User: The target is a GIY-YIG domain-containing protein from unclassified Candidatus Bathyarchaeota.

Target sequence: MSQPQLRMRQTIGGYTFEGPYMTPDLVPQSPAVYAIVCSDQRNYYLLDVGYSADARRAVKRSPRRRCWEANTRGALMYSFLVDGQLDEAGYRALEKEIRGKYPQVPCGQR

Starting nanobody, numbered sequentially along the chain: QVQLVESGGGSVQAGGSLRLSCAASGYTSRILSMAWFRQAPGKGDERVAVILTSSGITNYADSVKGRFTISQDNAKNTVYLQMNSLKPEDTALYYCASETRLGPNKLTNNWGQGTQVTVSS

The predicted pose of the binder on its target:
Amino acid sequence: MSQPQLRMRQTIGGYTFEGPYMTPDLVPQSPAVYAIVCSDQRNYYLLDVGYSADARRAVKRSPRRRCWEANTRGALMYSFLVDGQLDEAGYRALEKEIRGKYPQVPCGQR
Amino acid sequence: QVQLVESGGGSVQAGGSLRLSCAASGYTSRILSMAWFRQAPGKGDERVAVILTSSGITNYADSVKGRFTISQDNAKNTVYLQMNSLKPEDTALYYCASETRLGPNKLTNNWGQGTQVTVSS
């Protein structure tokens, strides 16, 4: 019997994200912190961390996609973190905390 | 690469305690965080606790606050989960994960295979 693979989960900045997925269609149409990543087969590179009240729309329509494409080392991938107990201020604080753990994220300067 | 091995799982009655260990080996010097997750039958994963290894800052899921404590022994590259006042709802496969920061925007994630915890009423 083969064991199932680990779920699509990724720890970034000490927080658990769902993903990474190669399609933005799995990003929720709800408030979420999102992370844009790419991979070189062994490692992930964090390209952007953001927040939106509609995370799917944000990642699909982001003007920052040009930055993501300019800095990627492979296919763009999408990870997201939903916490139904957070309000907007809580999500924005979370976004800032996660981004602060990685000093040279190339996109989405705040 | 980092490899993670959990131990310490078992069966215990409600109200009891268990201590889980997660030993890290391989390239451990740049681990940014270690976390415990659990998966109960028919449910999704839940992050239970996390520790930032250099600062010692911790965070817990609301469901375990006050009952579980994550700690580390840097000399052994090991993190622990002390689980007190266990409830049947804590029954799950417990596994650990590491986040290694390899550069200013570069990371890798590693997962252990898990250790079963069963809490009977």
């Amino acid at each position: 019997m083969s064991q199932p693979q680990l779920r699509m989960r990724q720890t970034i900045g000490g927080y658990t994200f769902e993903g990474p997925y190669m399609t933005p269609d799995l990003v929720p149409q709800s408030p979420a912190v999102y992370a844009i990543v790419c991979s070189d087969q062994r490692n992930y590179y964090l390209l952007d961390v953001g927040y939106s009240a509609d995370a799917r729309r944000a990642v699909k329509r982001s003007p920052r996609r040009r930055c993501w494409e300019a800095n990627t080392r492979g296919a763009l991938m999408y990870s997201f973190l939903v916490d139904g107990q957070l309000d907007e201020a809580g999500y924005r604080a979370l976004e800032k905390e996660i981004r602060g753990k990685y000093p040279q994220v190339p996109c989405g300067q705040r | 690469q980092v490899q993670l091995v959990e131990s310490g799982g078992g069966s215990v009655q409600a109200g009891g305690s268990l201590r889980l260990s997660c030993a890290a080996s391989g390239y451990t010097s740049r681990i940014l965080s270690m976390a415990w997750f659990r998966q109960a039958p028919g449910k999704g994963d839940e992050r239970v606790a996390v520790i930032l290894t250099s600062s010692g800052i911790t965070n817990y899921a609301d469901s375990v606050k006050g009952r579980f404590t994550i700690s580390q022994d840097n000399a052994k590259n090991t993190v622990y989960l002390q689980m007190n006042s266990l409830k049947p709802e804590d029954t799950a496969l417990y596994y650990c994960a590491s986040e290694t920061r390899l550069g200013p925007n570069k990371l890798t994630n590693n997962w252990g295979q898990g250790t079963q915890v069963t809490v009977s009423s």

Advisor: All structures and binding outcomes here are computer predictions from a modelled interface, not measurements.

User: The first variant combines R101→Y, G103→M and N109→W in the binder's CDR3. How does it fare?

Advisor: The modelled interface deteriorates sharply, with no reliable pose. In the parent, binder R101 hydrogen-bonds to the backbone of target K101 and rests against target Y102, which binder G103 only grazes. Binder N109 hydrogen-bonds to the backbone of target T11. Bulkier groups could disturb these contacts, but no single replacement can be blamed.

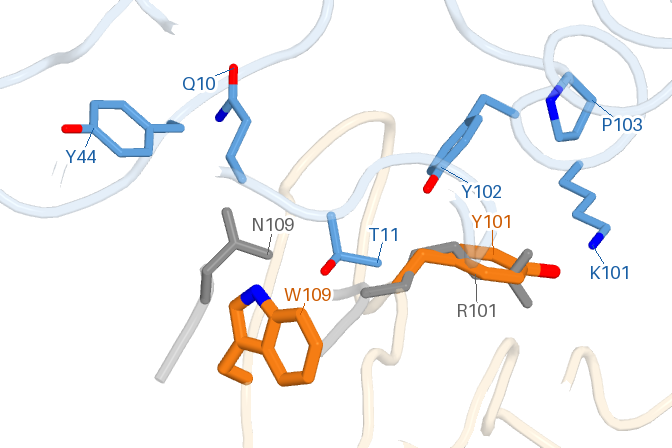
N109→W and R101→Y near target T11, K101 and Y102, with old side chains gray, new ones orange and target residues blue. Throughout, dashed lines are the polar contacts of just the one model drawn; the text follows the consensus of the predictions, so the two can differ.

User: What about R101→K, G103→N and L107→E, also in CDR3?

Advisor: This variant scores far below the parent and has no dependable placement. Binder L107 lies against target Y44 and Y102 and pairs its backbone with Y44. A charged glutamate plausibly suits those aromatic rings poorly, though the other replacements may also contribute.

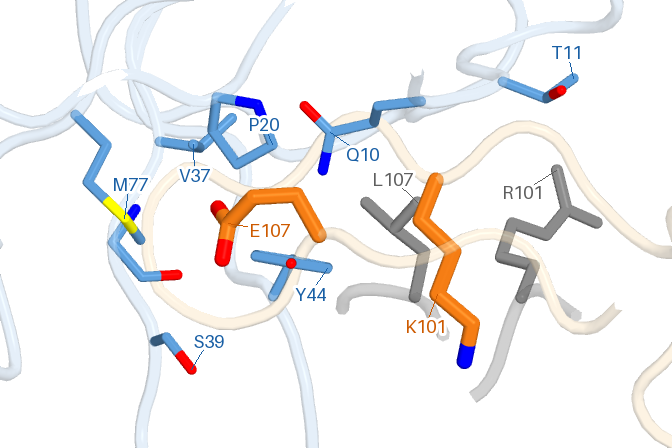
L107→E and R101→K overlaid on the parent's pose, with target Q10, T11 and Y44 among the residues drawn.

User: And P104→L alone, in the same loop?

Advisor: It is a large predicted loss. Binder P104 sits against target Q104 and shares a backbone hydrogen bond with it, whereas the leucine variant finds no convincing pose. Proline restricts the backbone, so it may hold the loop in shape for that pairing.

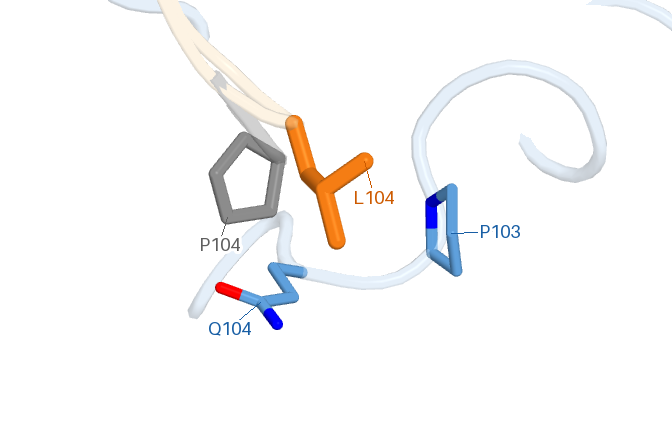
P104→L beside target P103 and Q104.

User: How does P104→I compare with the parent?

Advisor: Isoleucine is also computed to be strongly unfavorable, leaving the pose unresolved. Neither aliphatic side chain stands in for proline against target Q104, which suggests that the ring's geometry matters more than hydrophobicity.

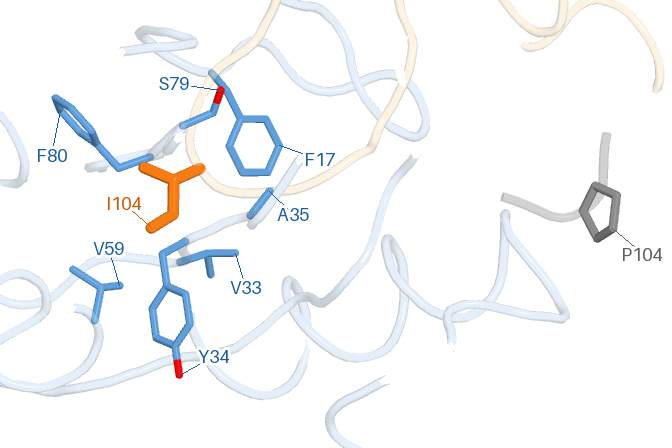
P104→I overlaid on the parent's pose, with target F17, V33 and Y34 among the residues drawn.

User: What does R101→I do by itself?

Advisor: The modelled interface improves, and this variant becomes the parent. Isoleucine gives up arginine's hydrogen bond to the backbone of target K101 but stays against target Y102. Binder L32, in CDR1, meanwhile trades Y102 for target G13 and K101. A compact nonpolar group may suit the tyrosine ring and let its neighbors settle.

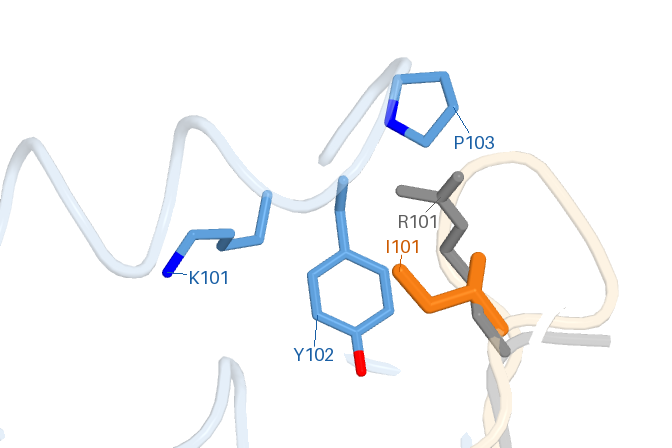
R101→I beside target K101, Y102 and P103.

User: What happens with L32→V in CDR1?

Advisor: It is predicted to bind much more weakly, and no clear pose emerges. The parent's leucine reaches target G13 and K101. Valine is shorter and branches nearer the backbone, so it may be unable to fill that space.

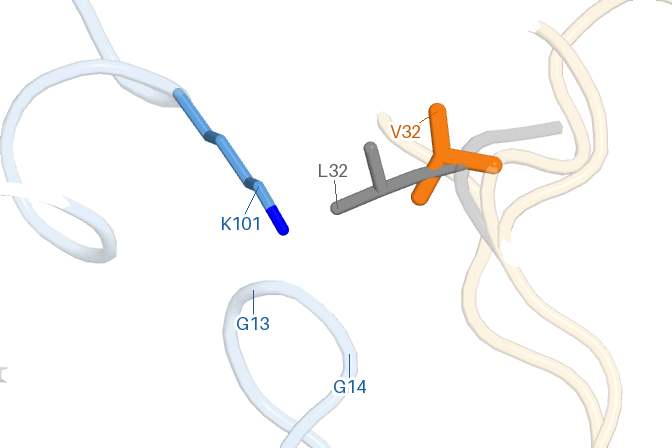
L32→V near target G13, G14 and K101.

User: Next are S54→R in CDR2, with K106→E and T108→S in CDR3. What is the result?

Advisor: Together they give a predicted gain and are carried forward. Binder K106 lay against target N43 and Y45. Glutamate keeps those contacts and adds hydrogen bonds to both residues, despite the like charge of target D40 nearby. Binder position 54 makes no lasting contact before or after, while 108 goes from brushing target R42 and N43 to brushing only N43.

Elsewhere, binder L102 meets target N43, and in the framework D45 forms a salt bridge with target R7, which binder Y95 also touches. The glutamate's hydrogen bonds are a plausible cause, but its effect is not isolated.

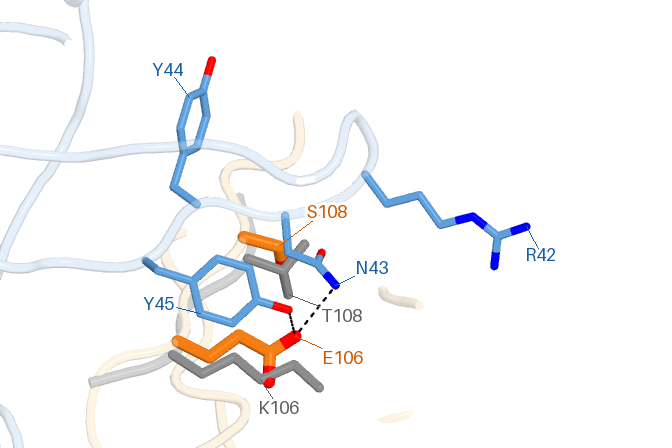
K106→E and T108→S beside target R42, N43, Y44 and Y45.

User: How do N105→D, E106→S and N109→S in CDR3 perform together?

Advisor: They score well below the parent, without a trustworthy pose. Binder N105 pairs its backbone with target L46, also bonds to that backbone through its side chain, and nestles against L46 and target P106. Aspartate lacks its amide donor, while the short serines may miss target N43, Y45 and T11. Any of these could account for the loss.

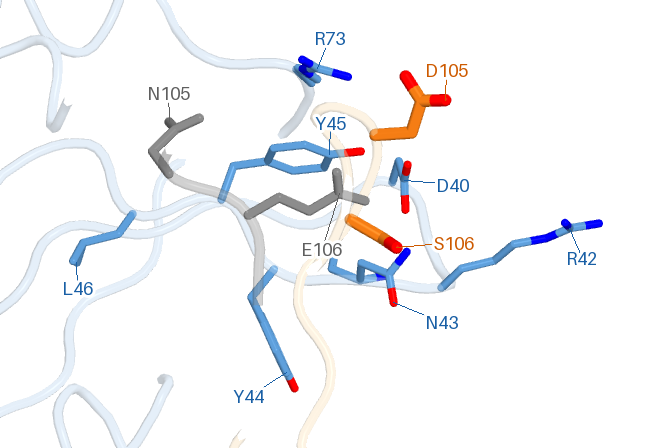
N105→D and E106→S overlaid on the parent's pose, near target D40, N43, Y45 and L46.

User: What about S33→T in CDR1?

Advisor: The modelled interface deteriorates greatly, and the placement becomes uncertain. Binder S33 only skims target T11 and G14, so lost contacts explain little. The extra methyl group may crowd the site or alter the loop.

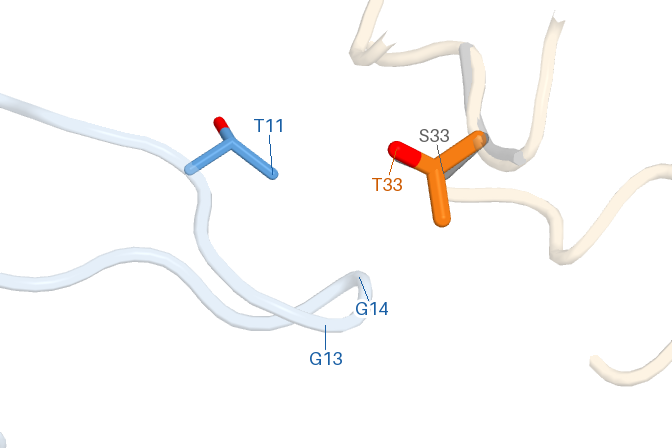
S33→T overlaid on the parent's pose, near target T11, G13 and G14.

User: And S33→Q with I101→L and N105→W?

Advisor: That combination is computed to be highly unfavorable and yields no settled pose. Glutamine adds length near target T11 and G14, leucine changes the shape presented to target Y102, and tryptophan puts a large ring where asparagine bonds to target L46. Their effects cannot be separated.

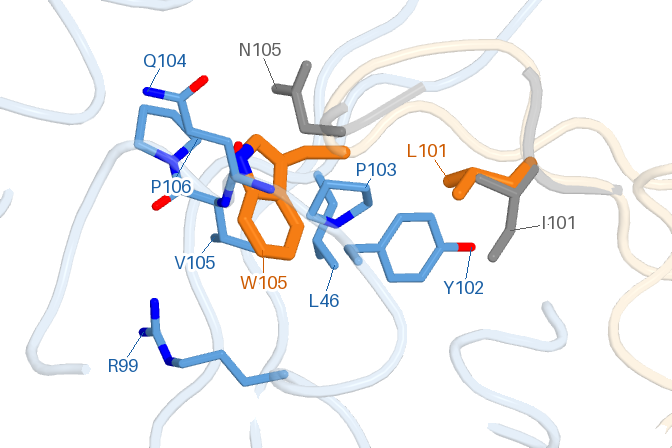
N105→W and I101→L overlaid on the parent's pose, near target L46, Y102 and P106.

User: What follows from L32→V, V50→Y in CDR2, and N105→S?

Advisor: A large predicted loss follows, again with no credible pose. Binder V50 has only a glancing contact with target G14, and serine may be too short to copy asparagine's bond to target L46. Since L32→V was already strongly unfavorable alone, this says little about the other replacements.

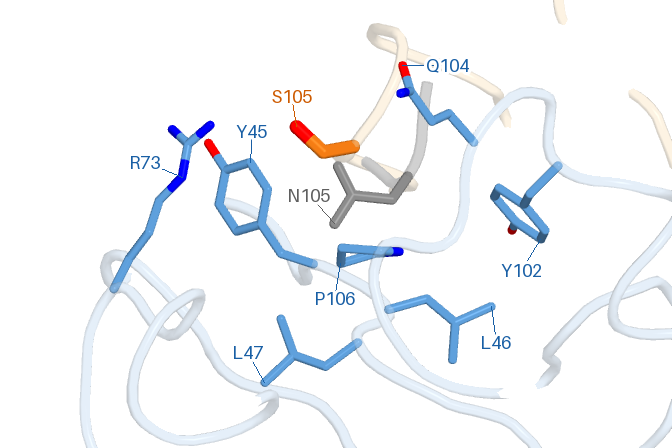
N105→S overlaid on the parent's pose, near target L46, L47 and P106.

User: What does N105→E do with nothing else changed?

Advisor: The variant is predicted to bind far more weakly and cannot be placed reliably. Glutamate is longer than asparagine and charged, with no side-chain donor to offer the backbone of target L46. It probably fits poorly between L46 and target P106.

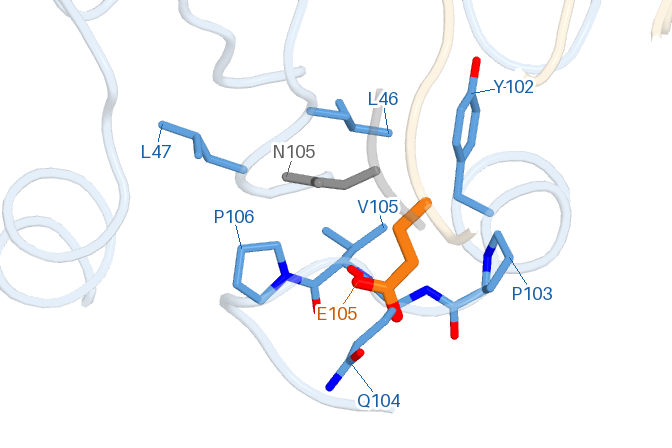
N105→E overlaid on the parent's pose, near target L46, V105 and P106.

User: And N109→E, further along CDR3?

Advisor: It scores far below the parent, with the binding mode undefined. The parent's asparagine hydrogen-bonds to the backbone of target T11. That bond may need an amide at just this reach, which would also fit the earlier variants containing tryptophan or serine here.

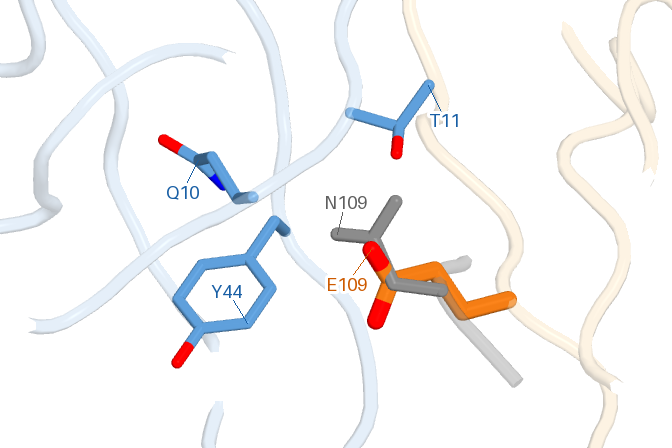
N109→E near target Q10, T11 and Y44.

User: How does the nonpolar N105→V fare?

Advisor: The modelled interface deteriorates markedly, and no firm pose remains. Valine could in principle touch target L46 and P106, but its side chain cannot hydrogen-bond. Taken with the other replacements here, this suggests that the site needs both asparagine's size and its amide.

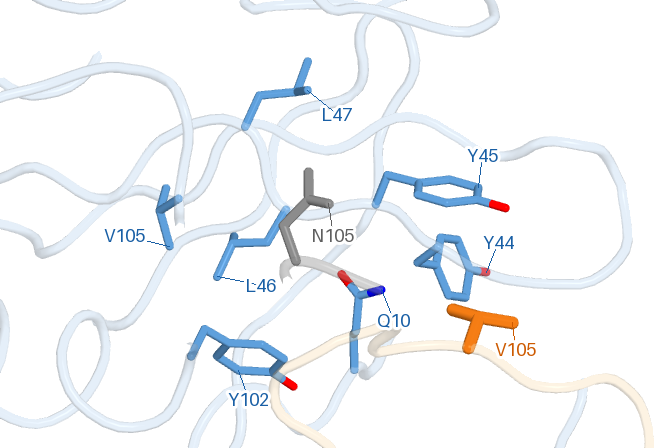
N105→V overlaid on the parent's pose, near target Y45, L46 and L47.

User: What about S33→N?

Advisor: It is another large predicted loss without a well-defined pose. Like threonine and glutamine, asparagine is larger than serine. Limited room beside target T11 and G14 would fit all these variants, though serine's faint contacts do not establish it.

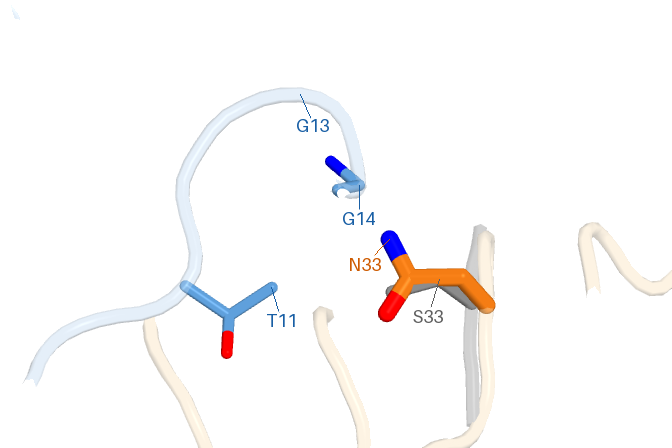
S33→N overlaid on the parent's pose, near target T11, G13 and G14.

User: What is the effect of M34→I in CDR1?

Advisor: It is predicted to bind more tightly and becomes the parent. Neither methionine nor isoleucine keeps a contact with the target. Binder D45 and Y95 actually lose their contacts with target R7, as does binder F37 with target R9. The contacts do not explain the gain, which might come from packing within the nanobody.

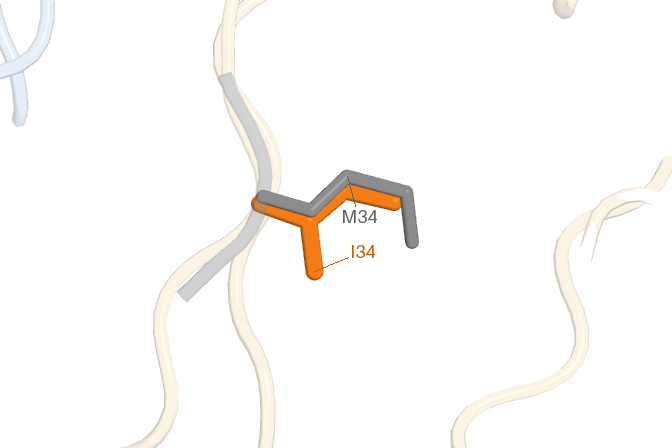
M34→I, with no target residue close enough to be drawn.

User: And I57→V in CDR2?

Advisor: The modelled interface is essentially unchanged, so the parent keeps I57. Neither side chain engages the target consistently, which fits the small consequence of removing a methyl group.

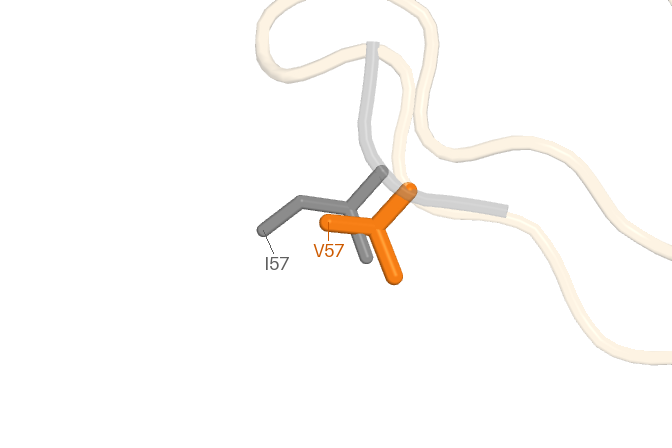
I57→V, with no target residue near enough to appear.

User: Which design is best overall?

Advisor: The one carrying M34→I, S54→R, R101→I, K106→E and T108→S. It scores far above the starting nanobody, although its predicted interface is only moderately confident.

Final sequence: QVQLVESGGGSVQAGGSLRLSCAASGYTSRILSIAWFRQAPGKGDERVAVILTRSGITNYADSVKGRFTISQDNAKNTVYLQMNSLKPEDTALYYCASETILGPNELSNNWGQGTQVTVSS

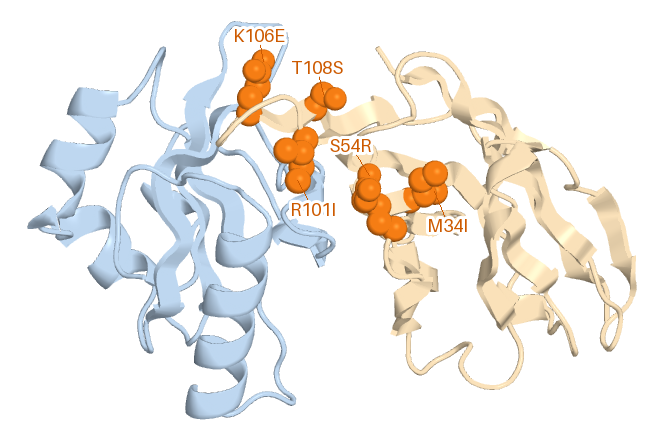
The whole final complex, with the target pale blue, the binder pale orange and side chains that differ from the start as orange spheres.

User: What does this target want from a binder?

Advisor: The predictions favor a CDR3 that pairs backbone to backbone with the target: binder P104 with target Q104, N105 with L46, and L107 with Y44. They favor proline at 104 and asparagine at both 105 and 109, the latter bonding to target Q10 and the backbone of T11.

Target Y102 is met by nonpolar side chains, binder I101 and L107, and by a hydrogen bond from binder E99. That glutamate, never varied, also bonds to the backbone of target G13 and G14. Binder E106 offers hydrogen bonds to target N43 and Y45, though its gain came in combination.

Outside CDR3, the predictions favor leucine at binder 32 against target G13 and K101, a small serine at 33, and isoleucine at 34, away from the interface. In the framework, F37 rests on target T16, while W111 lies against target R9 and D45 forms a salt bridge with it.

They disfavor shortening binder L32, enlarging S33, exchanging P104 for an aliphatic chain, and putting glutamate or valine at 105 or glutamate at 109. Each of these alone is enough to cost the model a reliable pose.